Student: The target is prefoldin subunit beta from a Candidatus Woesearchaeota archaeon: MANPDTETQNKIQQLQILEQSVQNLNVQKQQFQMQLTEIESALEEIKGKDSAYKIVGNVMISKKVKDIEEDLNSRKELITVRINSLENQEKKVKEKISAMQKDVMQALKK

The starting nanobody, numbered sequentially along its chain, is: DVQLVESGGGLVQPGGSLRLSCAASESVFVTGTPAWYRQGPGEQRELVAVIFTGDITAYADSVKGRFTISRDNAKNMVYLLMSNLRPEDTAVYYCNRGPNVPWGQGTQVTVSS

Predicted starting complex, target first:
């Protein structure tokens, strides 16, 4: 015999879990955004050069800028897709939170 | 790890007022939908108040009109202002941010003449 009813308390708990999920998605997105910034900085630094170095393990290897640029652009595309996926997930979770919040507020007004 | 610390409880006469505080550890901000629960002797923990995103509030029927939940995000604090206290409000009060966040020790409120 809960007051408010048990269903409403469960929805508040679900809201709190979903809000934590949004926070976790934001942390992941920030990590990928930092990687994207590093890639964009690297692309800017290699402009107009013929060669640059790539670190493989603990070894620095000389590579042609064209090959490095291709790798960086490929990684940029993958990271951008991951960021967009996280944003879509965040949007869906926020919509669920909003709907659930309205339901709880209506239940508690009675 | 998030840690929540409740304070501000005490012994008060019926009709009195108390302001409870909930602090989060310095490494974690209180976010989302904080709530206050209470647990009387031999009873289950029950919801008292909740504050939603946008600072929209809701209350259990037993405290509606007498209690006010609020927060100060700059200080990482959540509050419960309790007015017109009654003996049935006697309980240990806990703040909460979700089932995955450990409960604090709570703060005892005793309403007795």
């Amino acid at each position: 015999m809960a007051n408010p009813d048990t269903e409403t308390q469960n929805k508040i708990q679900q809201l709190q879990i979903l809000e934590q999920s949004v926070q976790n998605l934001n942390v992941q997105k920030q990590q990928f955004q930092m990687q994207l910034t590093e890639i964009e900085s690297a692309l800017e630094e290699i402009k107009g050069k013929d060669s640059a170095y790539k670190i493989v393990g603990n070894v620095m290897i000389s590579k042609k800028v064209k090959d490095i640029e291709e790798d960086l652009n490929s990684r940029k595309e993958l990271i951008t897709v991951r960021i967009n996926s996280l944003e879509n997930q965040e949007k869906k979770v926020k919509e669920k939170i909003s709907a659930m919040q309205k339901d709880v507020m209506q239940a508690l007004k009675k | 790890d998030v840690q929540l610390v409740e304070s501000g409880g005490g012994l008060v006469q019926p009709g009195g007022s108390l302001r409870l505080s909930c602090a989060a550890s310095e490494s974690v901000f209180v976010t989302g939908t904080p709530a206050w629960y209470r647990q009387g002797p031999g009873e289950q923990r029950e919801l008292v108040a909740v504050i939603f995103t946008g600072d929209i509030t809701a209350y259990a029927d037993s405290v509606k009109g007498r209690f006010t939940i609020s927060r100060d995000n700059a200080k990482n604090m959540v509050y419960l202002l309790m007015s017109n206290l009654r003996p049935e409000d006697t309980a240990v009060y806990y703040c909460n941010r979700g089932p995955n966040v450990p409960w604090g020790q709570g703060t005892q409120v005793t309403v007795s003449s």

Tutor: All structures and effects on binding here are computed predictions, not laboratory measurements.

Student: Take V30N/T53P/N100G. In the nanobody, Val30 has no steady contact, Thr53's backbone hydrogen-bonds to target Gln101, and Asn100 grazes target Ile17. True or false: these replacements are predicted to favor binding over the start.

Tutor: False; they are predicted to disfavor it strongly. The variant has no reliable placement on the target. Proline restricts the backbone and lacks an amide hydrogen, so it may disrupt the Gln101 bond, though the other replacements could contribute.

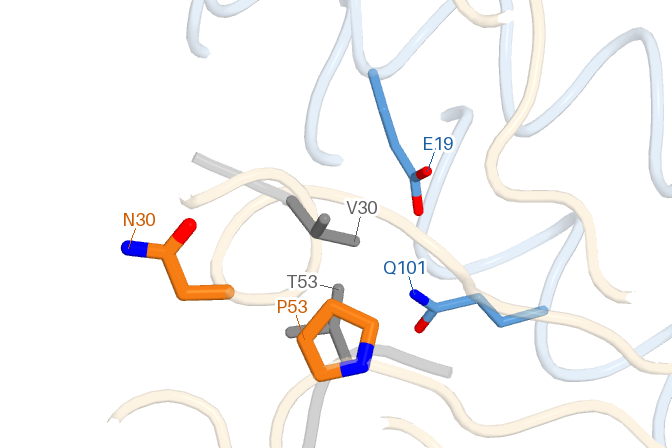
T53P and V30N near target Glu19 and Gln101, with old side chains gray, new ones orange and target residues blue. In every panel, a dashed line is a polar contact in that particular model; the discussion ignores those that don't recur across predictions.

Student: What's the likely effect of G32H/F52W? Gly32 brushes target Glu19, while Phe52 nestles against target Leu15, Gln101, Val104 and Met105.

Tutor: A large predicted loss in binding, with no dependable arrangement of the complex. Both replacements add bulk, which these sites may lack room for.

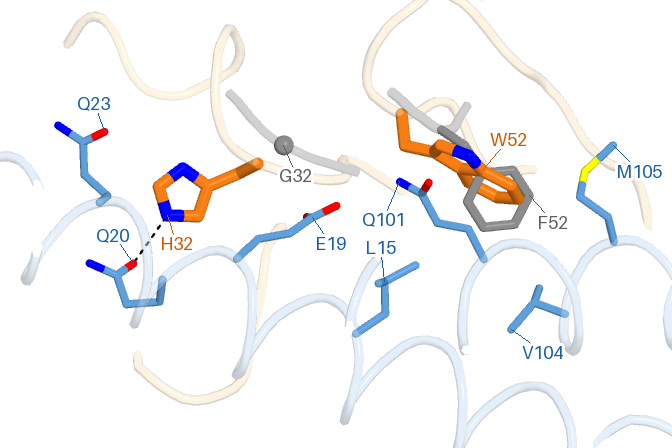
F52W and G32H with target residues including Leu15, Glu19, Val104 and Met105.

Student: G32Y/A35P/F52V changes those same positions plus Ala35, which grazes target Gln16. Would it bind less well than the start?

Tutor: Yes, far less well in the prediction, and its placement is uncertain. Valine may underfill phenylalanine's largely hydrophobic patch, and proline could distort the nanobody's strand.

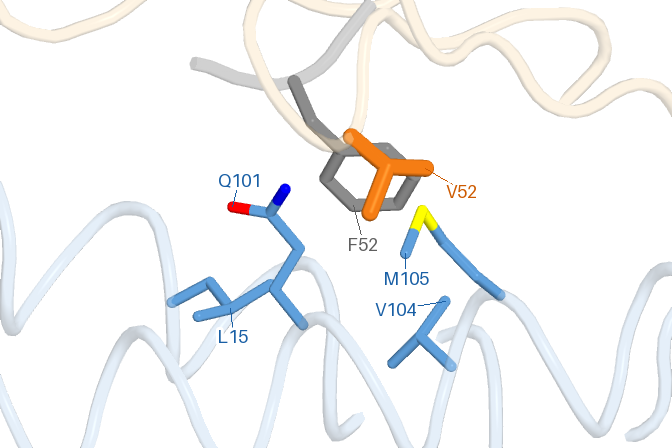
F52V laid onto the earlier pose, beside target Leu15, Gln101, Val104 and Met105.

Student: Is A35G/F52L an improvement? It again alters the alanine near target Gln16 and the phenylalanine on that patch.

Tutor: No, it's a large predicted step backward, with no trustworthy contacts to inspect. Leucine is hydrophobic but may have the wrong shape, or glycine may loosen the strand.

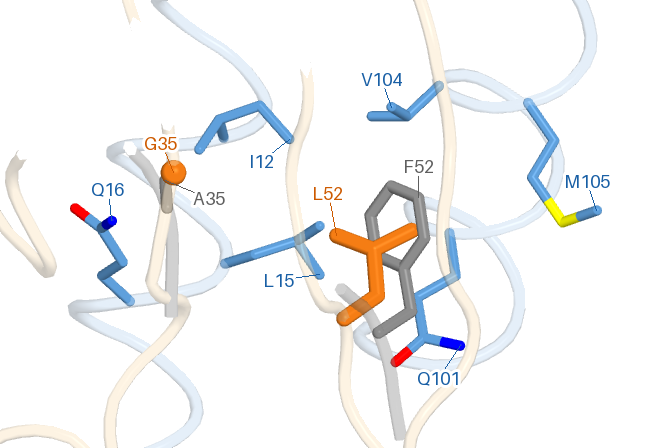
F52L and A35G with target residues including Ile12, Leu15, Gln16 and Met105.

Student: Nanobody Ala35, Arg97 and Gly98 all lightly touch target Gln16, and Arg97 also brushes target Gln20. True or false: A35D/R97L/G98N would favor binding.

Tutor: False; predicted binding weakens, and the nanobody finds no clear position. Added charge or bulk around Gln16 may be unwelcome, but the cause isn't isolated.

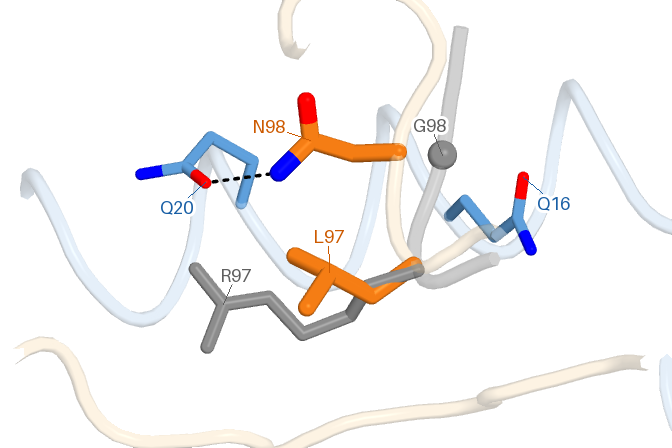
G98N and R97L near target Gln16 and Gln20.

Student: What should I expect from G32P/T33D/N100E? Thr33 hydrogen-bonds through its backbone to target Gln16 and Glu19, and through its side chain to Glu19. Gly32 and Asn100 skim target Glu19 and Ile17, respectively.

Tutor: A large loss in predicted binding. No convincing complex emerges. Aspartate would put a negative charge beside Glu19 in place of a hydrogen-bond donor, which is one plausible cause.

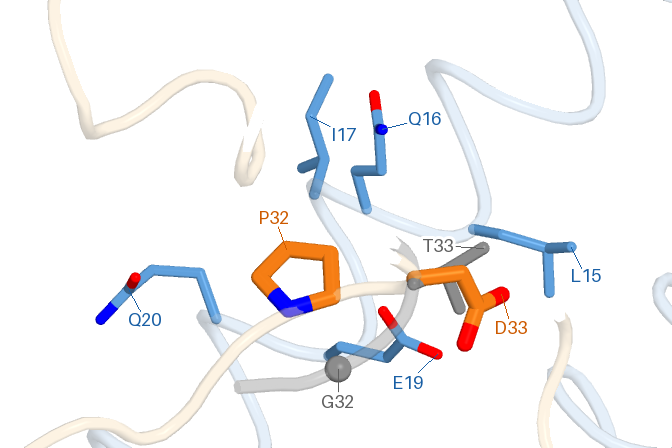
T33D and G32P laid onto the earlier pose, near target residues including Gln16 and Glu19.

Student: Would G32A/V50A/P99L bind less well? Gly32 borders target Glu19, Val50 rests against target Ile12, and Pro99 against target Gln13 and Ile17.

Tutor: Yes, it is predicted to bind far less well. Its position is unresolved, so I can only suggest that alanine leaves a gap at Ile12, or that the larger residues crowd the loops.

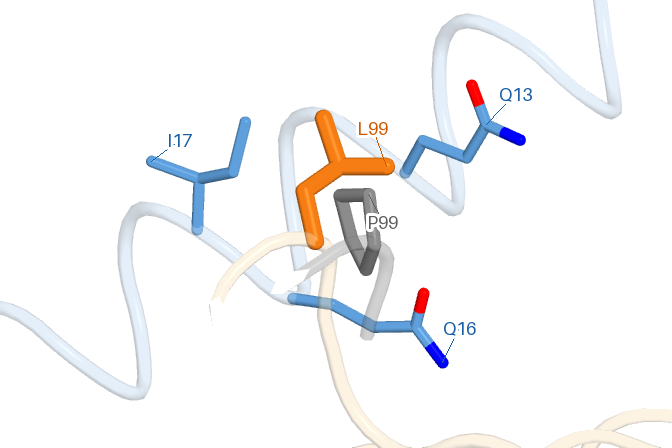
P99L beside target Gln13, Gln16 and Ile17.

Student: Is P34A/P99A an improvement over the start? Pro34 has no steady target contact, while Pro99 meets target Gln13 and Ile17.

Tutor: Yes, a large predicted improvement, and it becomes the working design. Ala34 still has no steady contact. Ala99 stays against Ile17 and gains a backbone hydrogen bond to target Gln16.

The nanobody also shifts: its Arg45 backbone bonds to target Gln9, its Leu47 trades Gln9 for target Leu108, and its Ala58 and Lys64 lose contact with Leu108. Removing prolines may free the backbone to fit the helix, though neither replacement can take sole credit.

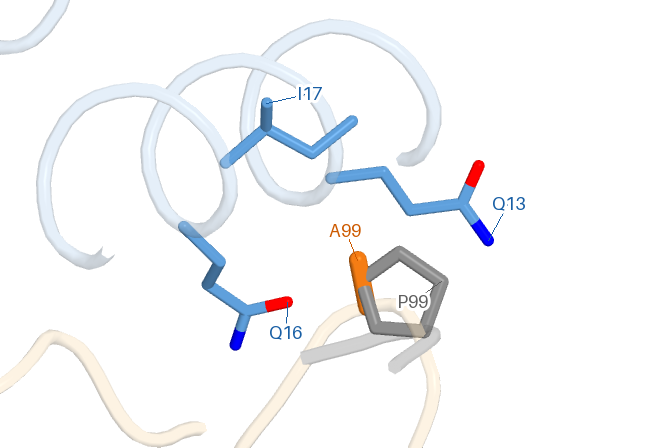
P99A beside target Gln13, Gln16 and Ile17.

Student: Nanobody Thr33 now leans on target Leu15 while bonding to Gln16 and Glu19, which nanobody Gly98 and Gly32 respectively brush. True or false: relative to the working design, G32E/T33R/G98H would favor binding.

Tutor: False; modelled binding falls sharply, with no reliable placement. Arginine might seem to suit Glu19, but this close approach may need short side chains, and the new glutamate could repel Glu19.

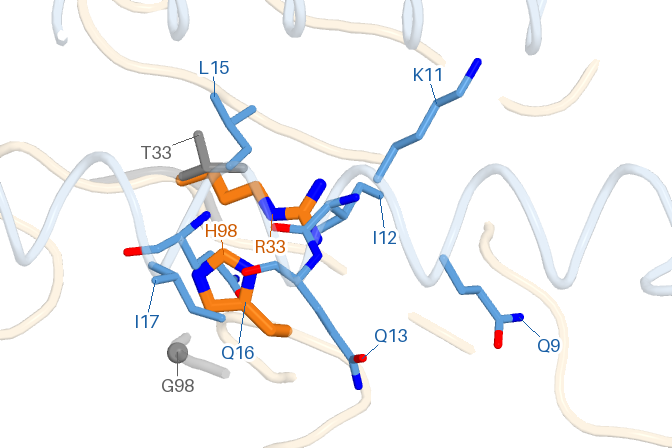
T33R and G98H laid onto the earlier pose, near target residues including Ile12, Leu15 and Gln16.

Student: What's the likely effect of F52M/R97K? Phe52 still covers target Leu15, Gln101, Val104 and Met105, and Arg97 just reaches target Gln16.

Tutor: No real change is predicted, so the working design stays. Both new residues keep the same partners. Nanobody Phe29 gains contact with target Gln20, and Ala58 and Lys64 return to target Leu108. Flexible, hydrophobic methionine can probably mold itself to the ring's space.

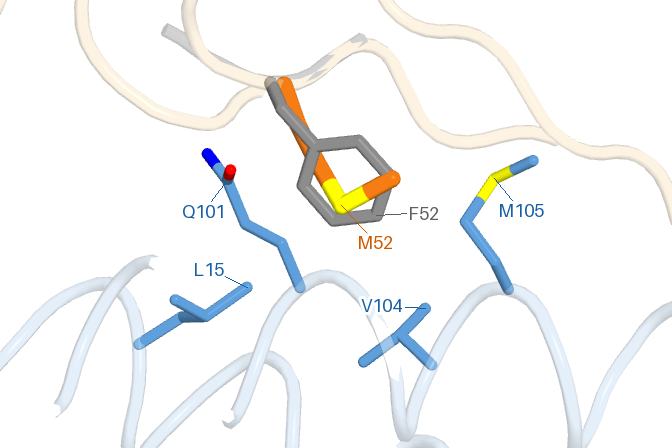
F52M against target Leu15, Gln101, Val104 and Met105.

Student: Would F29G/F52Y bind less well than the working design? Phe29 lies against target Glu19, and Phe52 occupies its patch.

Tutor: Yes, it is expected to bind less well. Tyr52 keeps phenylalanine's partners, while Gly29 only skims target Gln20 and Gln23. Burying tyrosine's hydroxyl may be costly, or glycine may make its loop too flexible.

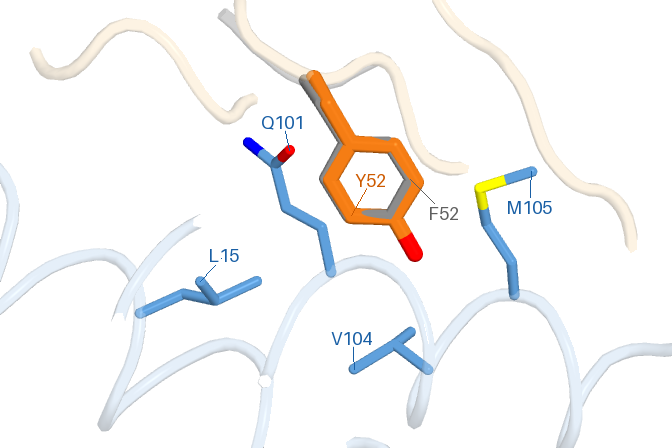
F52Y against target Leu15, Gln101, Val104 and Met105.

Student: Is V50Y/F52T/A58M an improvement? Val50 meets target Ile12, Phe52 fills the neighboring patch, and Ala58 grazes target Met105 and Leu108.

Tutor: No, the prediction is a large step backward, without a credible complex. Tyrosine and methionine may overfill their spaces, while small, polar threonine would cover the patch poorly.

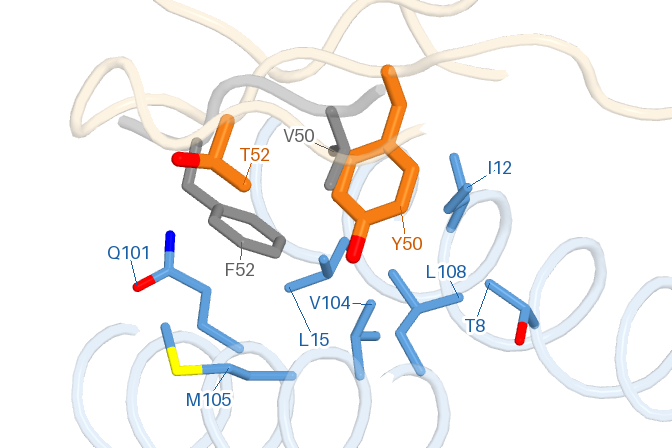
V50Y and F52T with target residues including Ile12, Leu15, Met105 and Leu108.

Student: Nanobody Phe29 rests on target Glu19, Thr53 now only brushes target Glu19 and Gln101, and nanobody Val101 has no steady partner. True or false: F29S/T53V/V101I would favor binding.

Tutor: False; predicted binding is about the same, so these aren't carried forward. Val53 settles against Glu19, while Ser29 and Ile101 make no lasting contact. The ring at 29 seems dispensable, unless valine compensates for it.

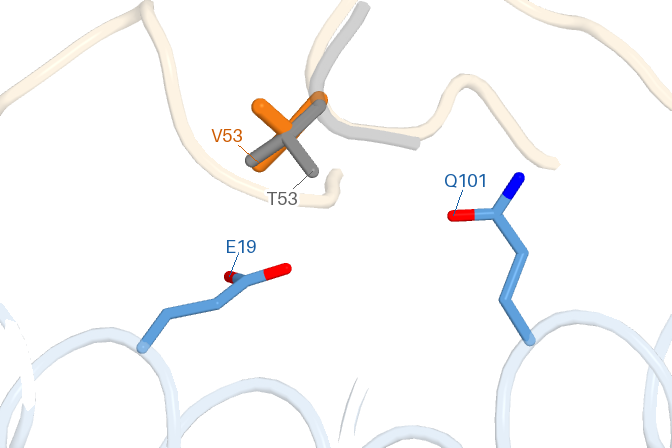
T53V near target Glu19 and Gln101.

Student: What's the likely effect of F29S/I56S/N96T? Phe29 contacts target Glu19, Ile56 sits against target Met105, and Asn96 hydrogen-bonds to target Gln16.

Tutor: A predicted gain in binding, making this the working design. Ser29 grazes target Gln23, Ser56 hydrogen-bonds to target Gln101, and Thr96 holds Gln16 through both backbone and side chain.

Elsewhere, nanobody Ala58 and Lys64 regain target Leu108, Ala99 reaches target Gln20, and nanobody Glu46 is no longer close to the like-charged target Asp5. Better pairing with the glutamines and less repulsion could explain the gain, but the replacements' shares are unknown.

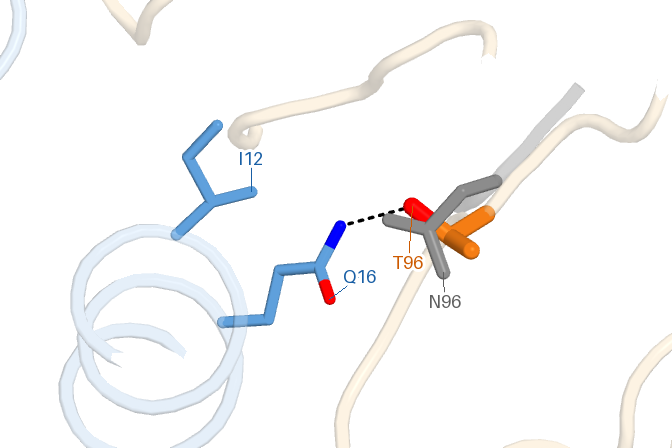
N96T beside target Ile12 and Gln16.

Student: Would V30P/T53V bind less well than this working design? Val30 has no steady contact, and Thr53 now hydrogen-bonds to target Glu19.

Tutor: No, about as well in the prediction, so the working design stands. Pro30 finds no lasting partner, and Val53 lies against Glu19. Contact with glutamate's carbon chain may offset the lost hydrogen bond.

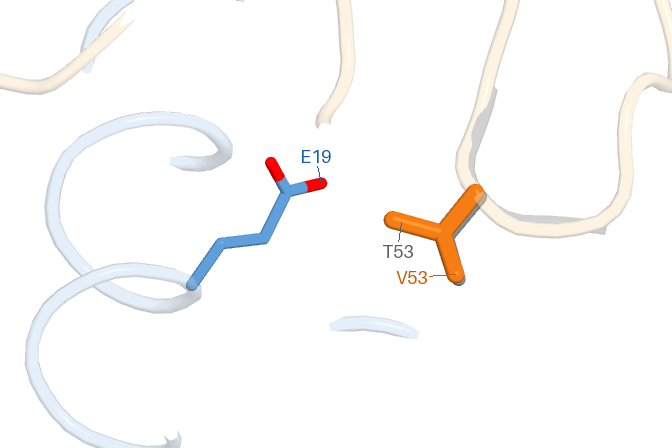
T53V beside target Glu19.

Student: Is V30P/T31G an improvement? Neither Val30 nor Thr31 consistently touches the target.

Tutor: No, it's predicted to be on par and isn't adopted. The new residues make no steady contact either, which probably explains why this stretch tolerates both rigid proline and flexible glycine.

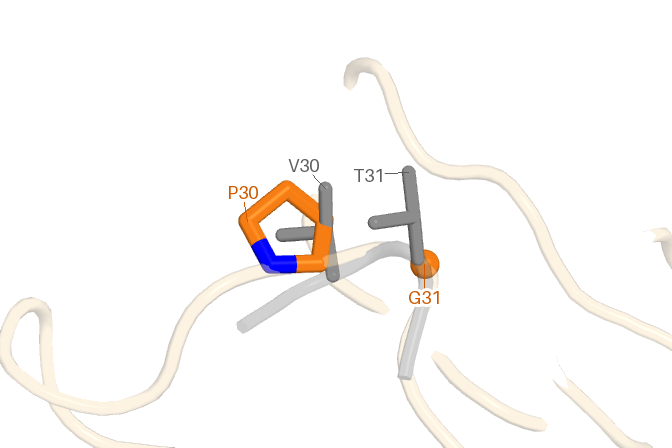
V30P and T31G, with no target residue close enough to be drawn.

Student: True or false: T31G/T53V/V101I would favor binding. Of the old residues, only Thr53 has a steady partner, target Glu19.

Tutor: False; computed binding is essentially unaffected. Val53 again swaps a hydrogen bond for packing against Glu19, apparently an even trade, while nanobody Gly31 and Ile101 remain unengaged.

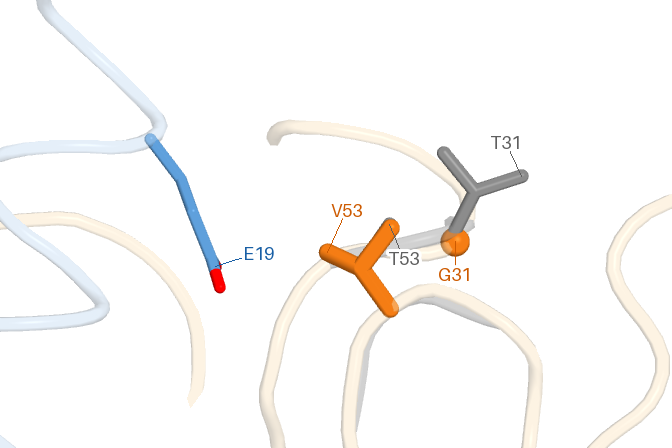
T53V and T31G with target Glu19.

Student: What would T53V/V101I do alone, replacing the threonine bonded to target Glu19 and the unengaged valine?

Tutor: Predicted binding hardly changes. Val53 meets Glu19 and Ile101 gains no steady contact. Since the result is similar with or without T31G, that replacement is probably not masking a benefit.

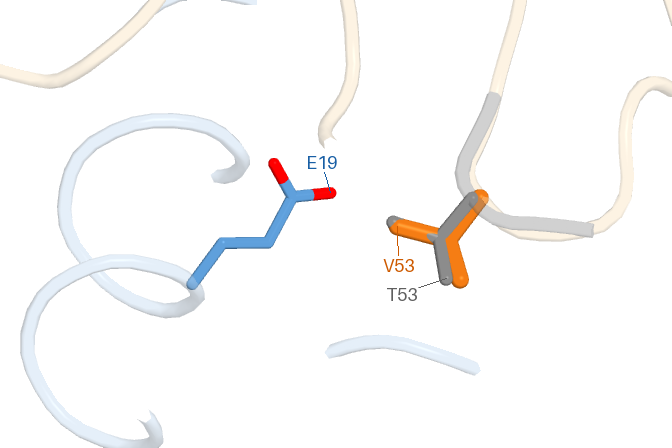
T53V next to target Glu19.

Student: Would T31G/V101I bind less well than the working design? Neither old residue has a lasting target contact.

Tutor: No, it is expected to bind about as well, and the working design is retained. Neither new residue engages the target, suggesting that both positions are peripheral.

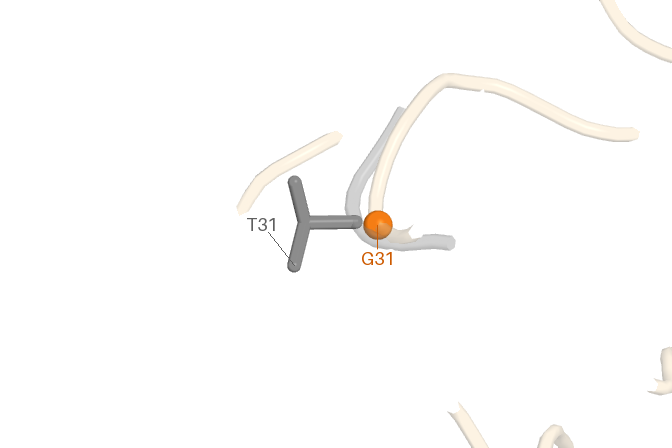
T31G, with no target residue near enough to be shown.

Student: Which design is best overall?

Tutor: The one carrying F29S/P34A/I56S/N96T/P99A: DVQLVESGGGLVQPGGSLRLSCAASESVSVTGTAAWYRQGPGEQRELVAVIFTGDSTAYADSVKGRFTISRDNAKNMVYLLMSNLRPEDTAVYYCTRGANVPWGQGTQVTVSS

It is predicted to bind far better than the start, with moderate confidence in its interface.

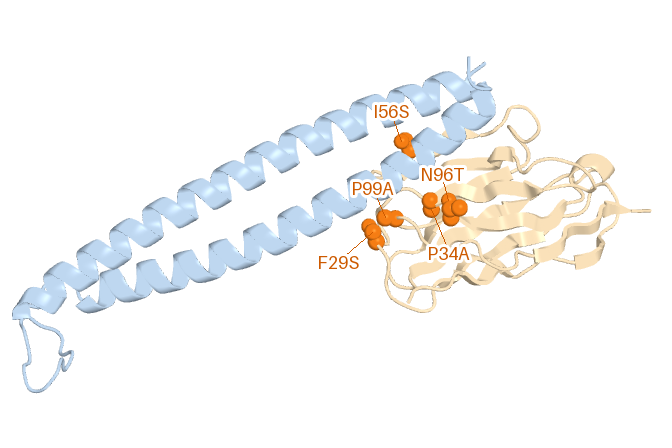
The whole final complex, with the target pale blue, the nanobody pale orange and side chains that differ from the start as orange spheres.

Student: What does this target want from a binder?

Tutor: The predictions favor hydrophobic coverage bordered by short polar side chains. Nanobody Leu47 and Val50 cover target Ile12, while Leu47 and Ala58 meet target Leu108. Nanobody Phe52 fills the patch around target Leu15, Val104 and Met105, where methionine also seems acceptable.

For hydrogen bonds, they favor nanobody Thr33 at target Gln16 and Glu19, Thr96 at target Gln16, and Ser56 at target Gln101. The framework helps, with Arg45's backbone bonding to target Gln9 and Lys64 to the backbone of target Leu108. Alanines at nanobody positions 34 and 99 are preferred, as a pair, to prolines.

The predictions argue against bulk or charge at nanobody positions 32 and 33, resizing Val50, and small side chains or larger aromatics at 52, though each warning comes from combined replacements. Conservative changes at 53 and 101, and those tried at 30 and 31, appear tolerated but bring no predicted gain.